# Mutating a minibinder against an SRPBCC family protein

The target is an SRPBCC family protein: MKQKHTMHHSTIVDADPDTVWAEVRDPMKLVEIVSGDAVRNVGWAEGGTLERVPSRYDFTLVFCEGLVEQEVAGRNEVKRSSTYRAVAPTMGVDGYLATIRVRPITNDPDRSYFEWSRELAIADDADREVVDSIIAMMENQTDAVRDFFAPPKHRPTKPQSTKPQSTRR

The starting binder is: DLLEEVIKEIVEELLELIKEGGGISPAAAEVIIIGLKYKVRKVHKKYEKIDLKDDKNRKKFKEKVRKALDDEIEKVKERFRKKR

All structures and effects here come from comparing computationally predicted complexes, and none is measured.

## Isoleucine 24 to valine, isoleucine 34 to leucine, valine 76 to leucine

In the starting binder, Ile34 on helix 2 touches target Met91, Ser133 and Ile134, while Val76 on helix 3 meets target Val62 and Phe63. The binder's loop residue Ile24 has no lasting contact.

Predicted affinity increases, and this variant becomes the working design. Leu34 trades target Met91 for Met137, Leu76 keeps the same partners, and binder Leu69 now reaches target Phe63. Better hydrophobic packing is plausible, though no single mutation can take the credit.

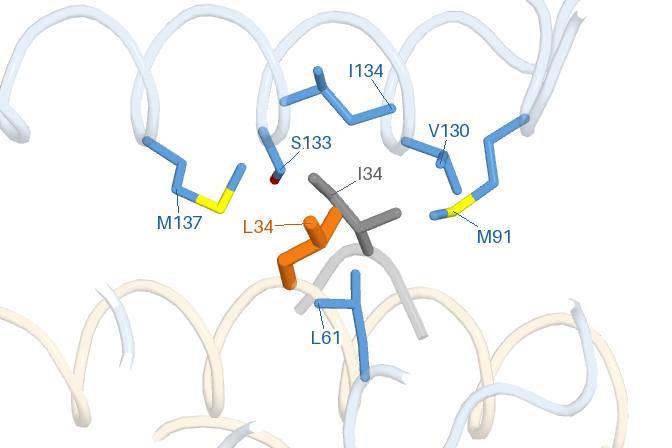
Isoleucine 34 to leucine, with the old side chain gray, the new one orange, and target residues including Met91, Ile134 and Met137 blue. These views use one predicted model apiece and draw its polar contacts as dashes; some don't hold up in repeat predictions, and the text doesn't count them.

## Arginine 41 to histidine, glutamate 72 to leucine, leucine 76 to glutamate

Binder Arg41 forms a salt bridge with target Asp127. Glu72 pairs with target Arg40 and hydrogen-bonds to the backbone of target Phe63, while Leu76 covers target Val62 and Phe63.

Predicted affinity decreases sharply, and the binder cannot be placed reliably. Removing two salt bridges while putting a charge against a hydrophobic patch is the likely cause.

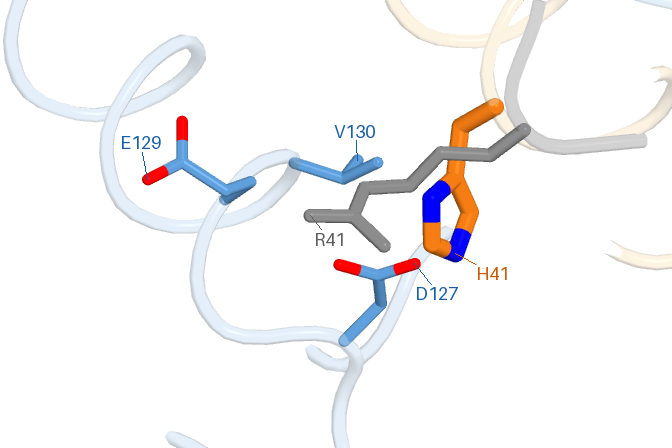
Arginine 41 to histidine, overlaid on the earlier pose near target Asp127, Glu129 and Val130.

## Glutamate 4 to serine, tyrosine 38 to serine, glutamate 72 to arginine

Glu4 on binder helix 1 sits beside the similarly charged target Glu129. Tyr38 on helix 2 touches target Cys64, Met91 and Val130, and Glu72 links target Arg40 and Phe63.

The result is a decrease in predicted affinity. Both serines only graze the target, and Arg72 stays against Phe63 without the salt bridge or hydrogen bond. These losses probably outweigh any relief of repulsion at position 4.

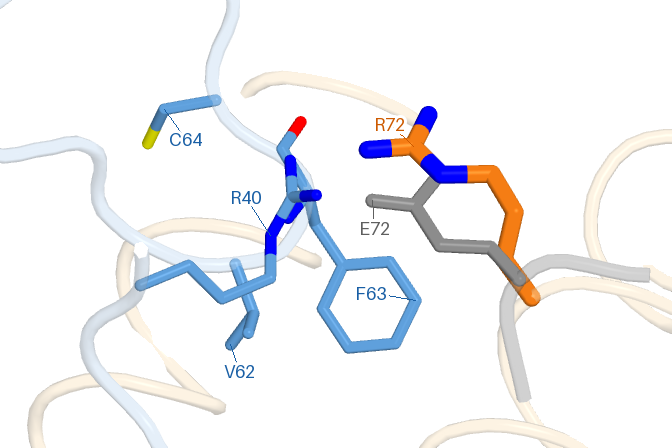
Glutamate 72 to arginine, with target Arg40, Val62, Phe63 and Cys64.

## Isoleucine 18 to glutamate, glutamate 30 to aspartate, arginine 79 to tyrosine

Binder Ile18 rests against target Phe63, and Glu30 against target Met137 and Asn140. Arg79 on helix 3 hydrogen-bonds to the backbone of target Asp37, close to target Arg40.

Predicted affinity decreases. Asp30 gains a hydrogen bond to Asn140, but Glu18 leaves Phe63 and Tyr79 touches Asp37 without the backbone bond. Either loss could explain the drop.

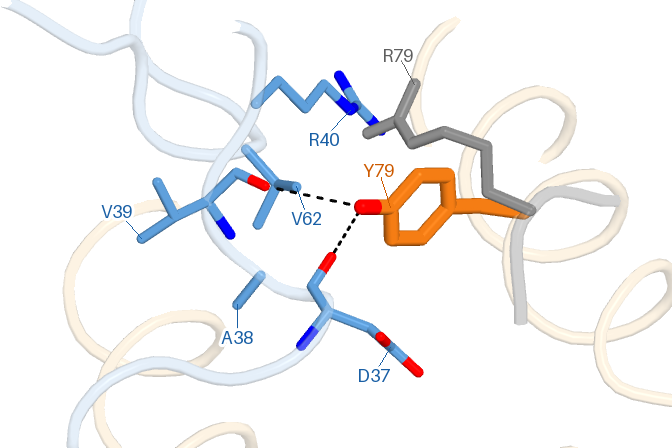
Arginine 79 to tyrosine, with target residues including Asp37 and Arg40.

## Glutamate 30 to glutamine, leucine 34 to isoleucine, isoleucine 73 to methionine

Binder Glu30 meets target Met137 and Asn140, and Leu34 lies along the same target helix at Ser133, Ile134 and Met137. Binder Ile73 touches target Phe63.

A large decrease in predicted affinity follows. Gln30 loses Asn140, Ile34 adds target Met91, and Met73 keeps Phe63, although binder Ile18 slips off that ring. These modest changes do not readily explain the size of the effect.

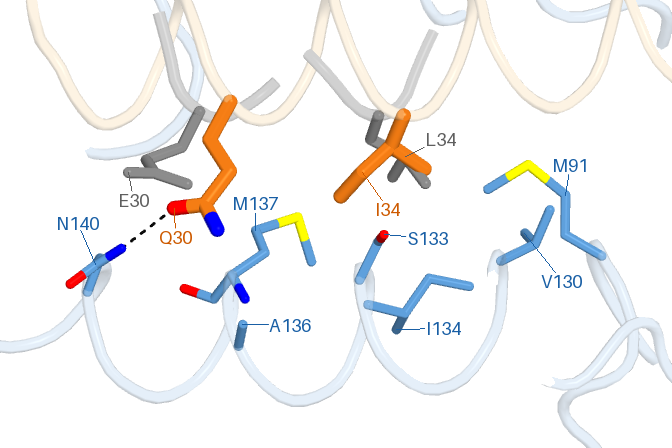
Leucine 34 to isoleucine and glutamate 30 to glutamine, near target Met91, Met137 and Asn140.

## Lysine 42 to arginine

Lys42 on binder helix 2 makes a salt bridge with target Glu65.

Predicted affinity is essentially unchanged, so the working design keeps lysine. Arg42 holds no stable contact with the target, which suggests that this bridge contributes little, perhaps because binder Lys39 also pairs with Glu65.

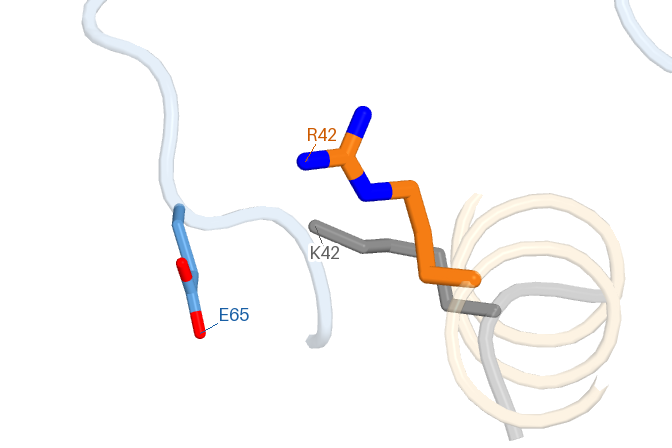
Lysine 42 to arginine, with target Glu65.

## Leucine 36 to phenylalanine

Leu36 on helix 2 is one of the binder side chains surrounding target Phe63.

This mutation alone decreases predicted affinity greatly. Phe36 still touches the ring, but binder Ile18 no longer does, and binder Tyr38 loses target Cys64. Despite new contacts elsewhere, the bulkier side chain probably crowds the pocket that receives Phe63.

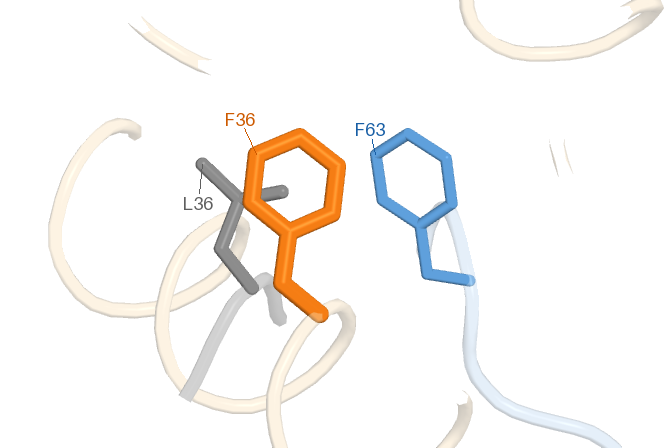
Leucine 36 to phenylalanine, with target Phe63.

## Lysine 37 to arginine, lysine 39 to proline, arginine 79 to lysine

Binder Lys37 pairs with target Glu129 and hydrogen-bonds to target Ser133. Lys39 pairs with target Glu65, and Arg79 bonds to the backbone of target Asp37.

Predicted affinity decreases steeply, leaving no trustworthy bound arrangement. Proline is the main suspect because it interrupts backbone hydrogen bonding within helix 2, but its effect is not isolated.

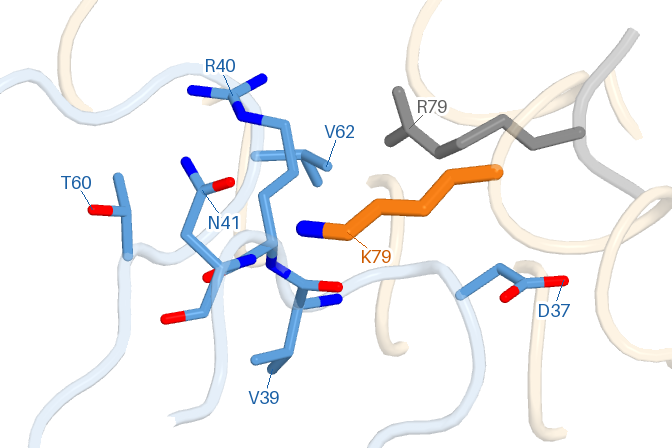
Arginine 79 to lysine, overlaid on the earlier pose near target Asp37, Arg40 and Val62.

## Glutamate 72 to tyrosine, leucine 76 to phenylalanine, phenylalanine 80 to leucine

These residues line one face of binder helix 3. Glu72 engages target Arg40 and Phe63, Leu76 target Val62 and Phe63, and Phe80 target Asp37.

The variant shows a large decrease in predicted affinity, and its position is too uncertain to assign contacts. Two new aromatic rings may overfill the space beside Phe63, and tyrosine also removes the charge that pairs with Arg40.

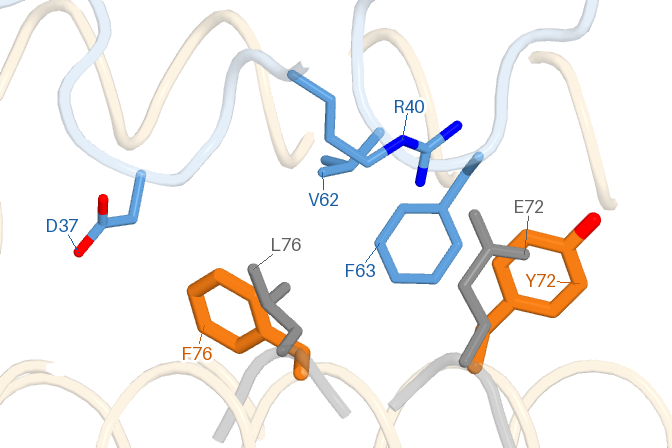
Glutamate 72 to tyrosine and leucine 76 to phenylalanine, overlaid on the earlier pose with target Asp37, Arg40, Val62 and Phe63.

## Alanine 27 to serine, leucine 34 to alanine, arginine 79 to lysine

Binder Ala27 brushes target Val34 and Ala144. Binder Leu34 sits against target Ser133, Ile134 and Met137, and Arg79 holds the backbone of target Asp37.

Together the mutations decrease predicted affinity. Ser27 and Ala34 make only glancing contacts, and Lys79 loses the backbone bond. Alanine is probably too small for the hydrophobic patch at Met137, though the lost bond may matter too.

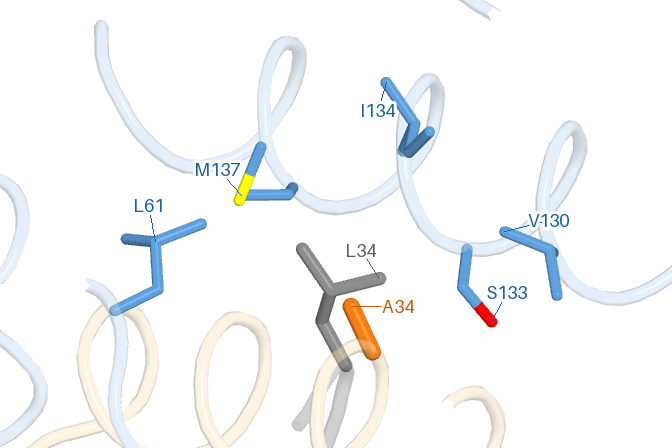
Leucine 34 to alanine, near target Leu61, Ser133, Ile134 and Met137.

## Glutamate 4 to alanine, leucine 36 to glutamate, lysine 83 to arginine

Binder Glu4 lies by target Glu129 and Leu36 by target Phe63. Near the end of helix 3, Lys83 bridges to target Glu32 and Asp37.

Predicted affinity decreases by a wide margin. Ala4 loses contact, Arg83 keeps only the Asp37 bridge, and Glu36 lies against Phe63. Stripping water from a carboxylate to place it beside a nonpolar ring is likely costly.

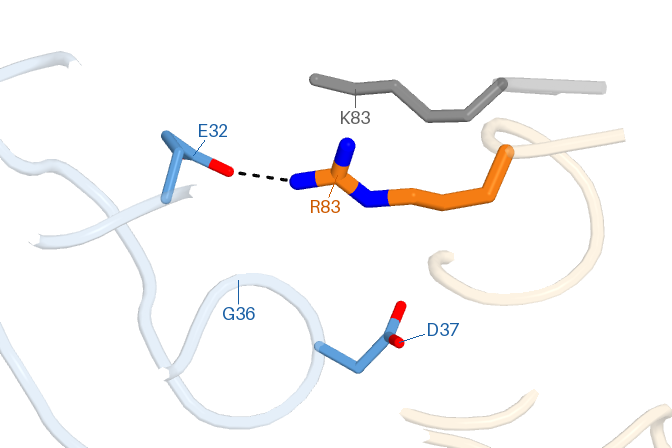
Lysine 83 to arginine, with target Glu32, Gly36 and Asp37.

## Glutamate 30 to aspartate

Early in binder helix 2, Glu30 touches target Met137 and Asn140 without a hydrogen bond.

Predicted affinity increases, and Asp30 enters the working design. It keeps Met137 and hydrogen-bonds to Asn140, which binder Pro26 and Ala27 now also touch. The shorter side chain seems to position the same charge better. The earlier decrease in a variant containing Asp30 therefore probably comes from Glu18, Tyr79 or both.

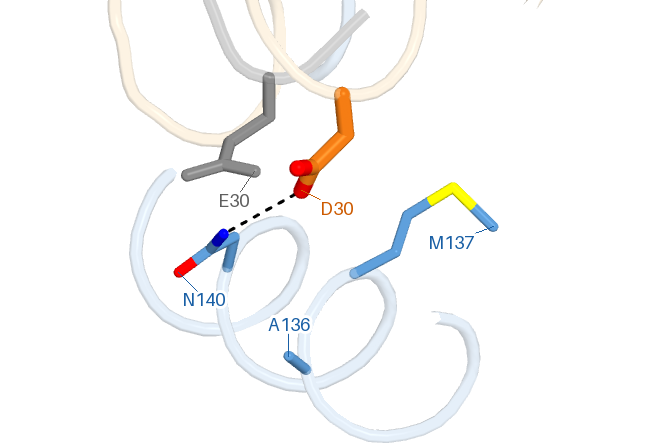
Glutamate 30 to aspartate, with target Ala136, Met137 and Asn140.

## Proline 26 to tyrosine, isoleucine 32 to aspartate, glutamate 72 to aspartate

In the working design, Pro26 touches target Asn140, Ile32 touches target Ala38, and Glu72 bonds to the backbone of target Phe63.

There is a severe decrease in predicted affinity, with no dependable model of the complex. A charge replacing hydrophobic Ile32 is one plausible cause, but the other mutations may contribute.

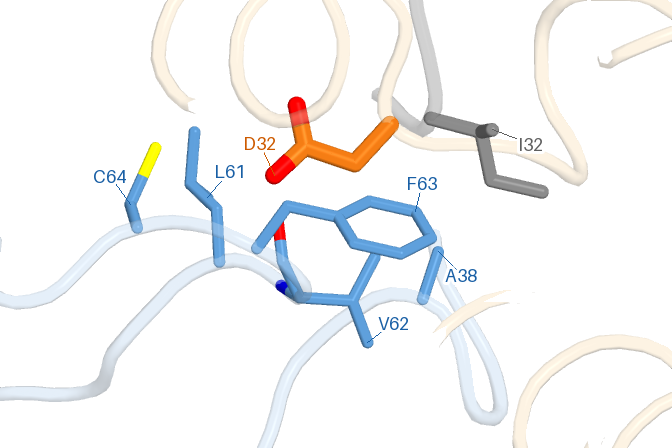
Isoleucine 32 to aspartate, overlaid on the earlier pose near target Ala38, Leu61 and Phe63.

## Glutamate 72 to aspartate

Binder Glu72 lies against target Phe63 and hydrogen-bonds to its backbone.

Shortening it decreases predicted affinity. Asp72 still touches Phe63, but the hydrogen bond is gone. Since the charge is the same, reach appears to be what matters in this swap.

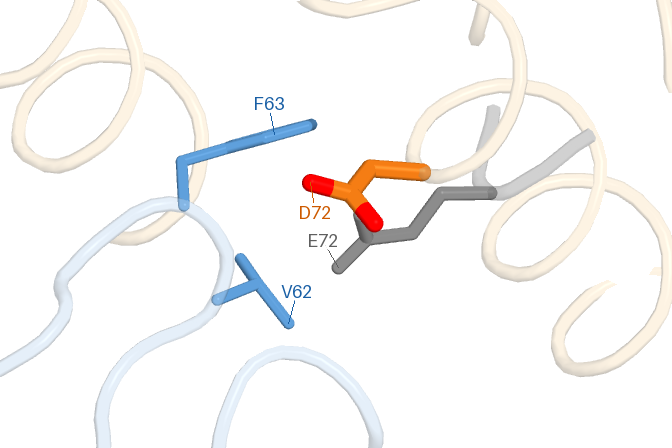
Glutamate 72 to aspartate, with target Val62 and Phe63.

## Proline 26 to glutamate, alanine 27 to serine, leucine 34 to valine

Binder Pro26 and Ala27 meet target Asn140, with Ala27 also reaching target Gln141. Leu34 now contacts target Leu61, Met91 and Met137.

Predicted affinity increases, and all three mutations join the working design. Glu26 has no persistent contact, while Ser27 hydrogen-bonds to the backbone of target Val34. The binder's own Val34 keeps leucine's partners and adds target Ser133 and Ile134. The smaller side chain may let helix 2 settle closer, although the new hydrogen bond could be just as important.

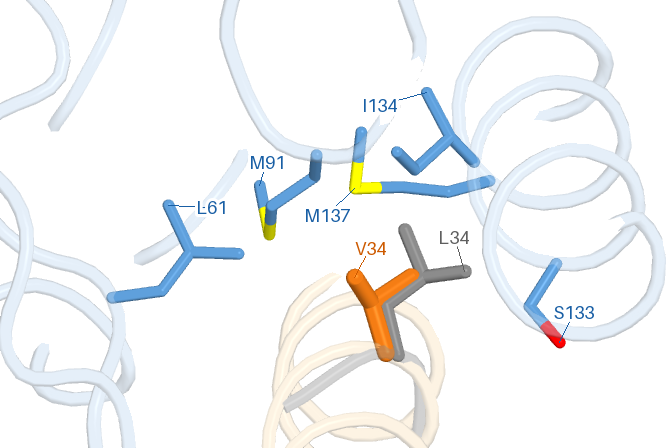
Leucine 34 to valine, with the old binder overlaid on the new pose beside target Leu61, Met91, Ser133, Ile134 and Met137.

## Isoleucine 32 to leucine, valine 34 to leucine, glutamate 72 to aspartate

Binder Ile32 touches target Ala38, binder Val34 fills the patch around target Met91 and Met137, and Glu72 links target Arg40 and Phe63.

The combination decreases predicted affinity. Leu32 keeps Ala38, but Leu34 loses target Leu61, Ser133 and Ile134, and Asp72 only skims Phe63. Because Asp72 is already unfavorable alone, this variant cannot settle whether valine or leucine is better at position 34.

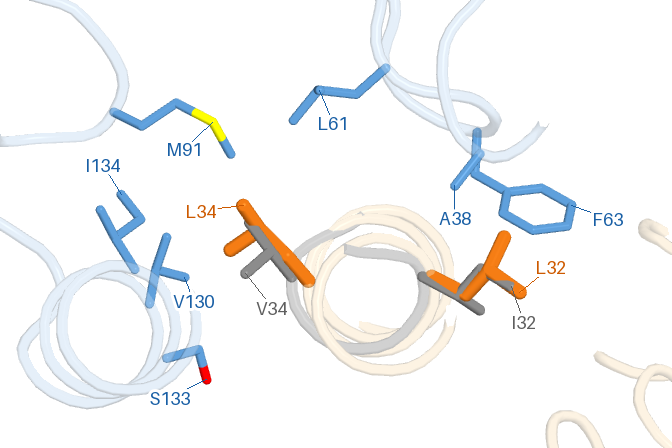
Valine 34 to leucine and isoleucine 32 to leucine, near target Ala38, Leu61, Phe63 and Met91.

## The final design and what this target favors

The best design carries Val24, Glu26, Ser27, Asp30, Val34 and Leu76, and its predicted affinity is far higher than that of the starting binder.

Its sequence is: DLLEEVIKEIVEELLELIKEGGGVSESAADVIIVGLKYKVRKVHKKYEKIDLKDDKNRKKFKEKVRKALDDEIEKLKERFRKKR

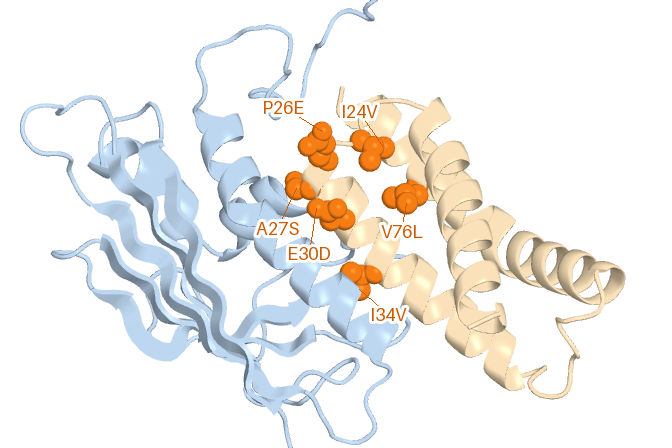
The whole final complex, with the target pale blue, the binder pale orange, and side chains that differ from the start as orange spheres.

The predictions favor an aliphatic pocket around target Phe63, built from binder Ile18, Leu36, Leu69, Ile73 and Leu76. At its edge, position 72 does best with glutamate, which reaches both the Phe63 backbone and target Arg40.

On binder helix 2, Val31, Val34 and Tyr38 cover the hydrophobic surface around target Leu61, Met91 and Met137. Valine and leucine at position 34 both appear in improved variants, always alongside other mutations. Short polar residues suit the start of this helix: Asp30 for target Asn140 and, less certainly, Ser27 for the backbone of target Val34.

Around the rim, binder Lys37, Lys39 and Arg41 pair with target Glu129, Glu65 and Asp127 respectively, and binder Arg79 and Lys83 with target Asp37. None is tested alone, and the nearby bridge from binder Lys42 looks dispensable.

The predictions argue most directly against phenylalanine at binder position 36 and aspartate at 72. Combined mutations also suggest avoiding charges or extra rings in the Phe63 pocket, a charge at 32, very small side chains at 34 and 38, and proline in the body of helix 2.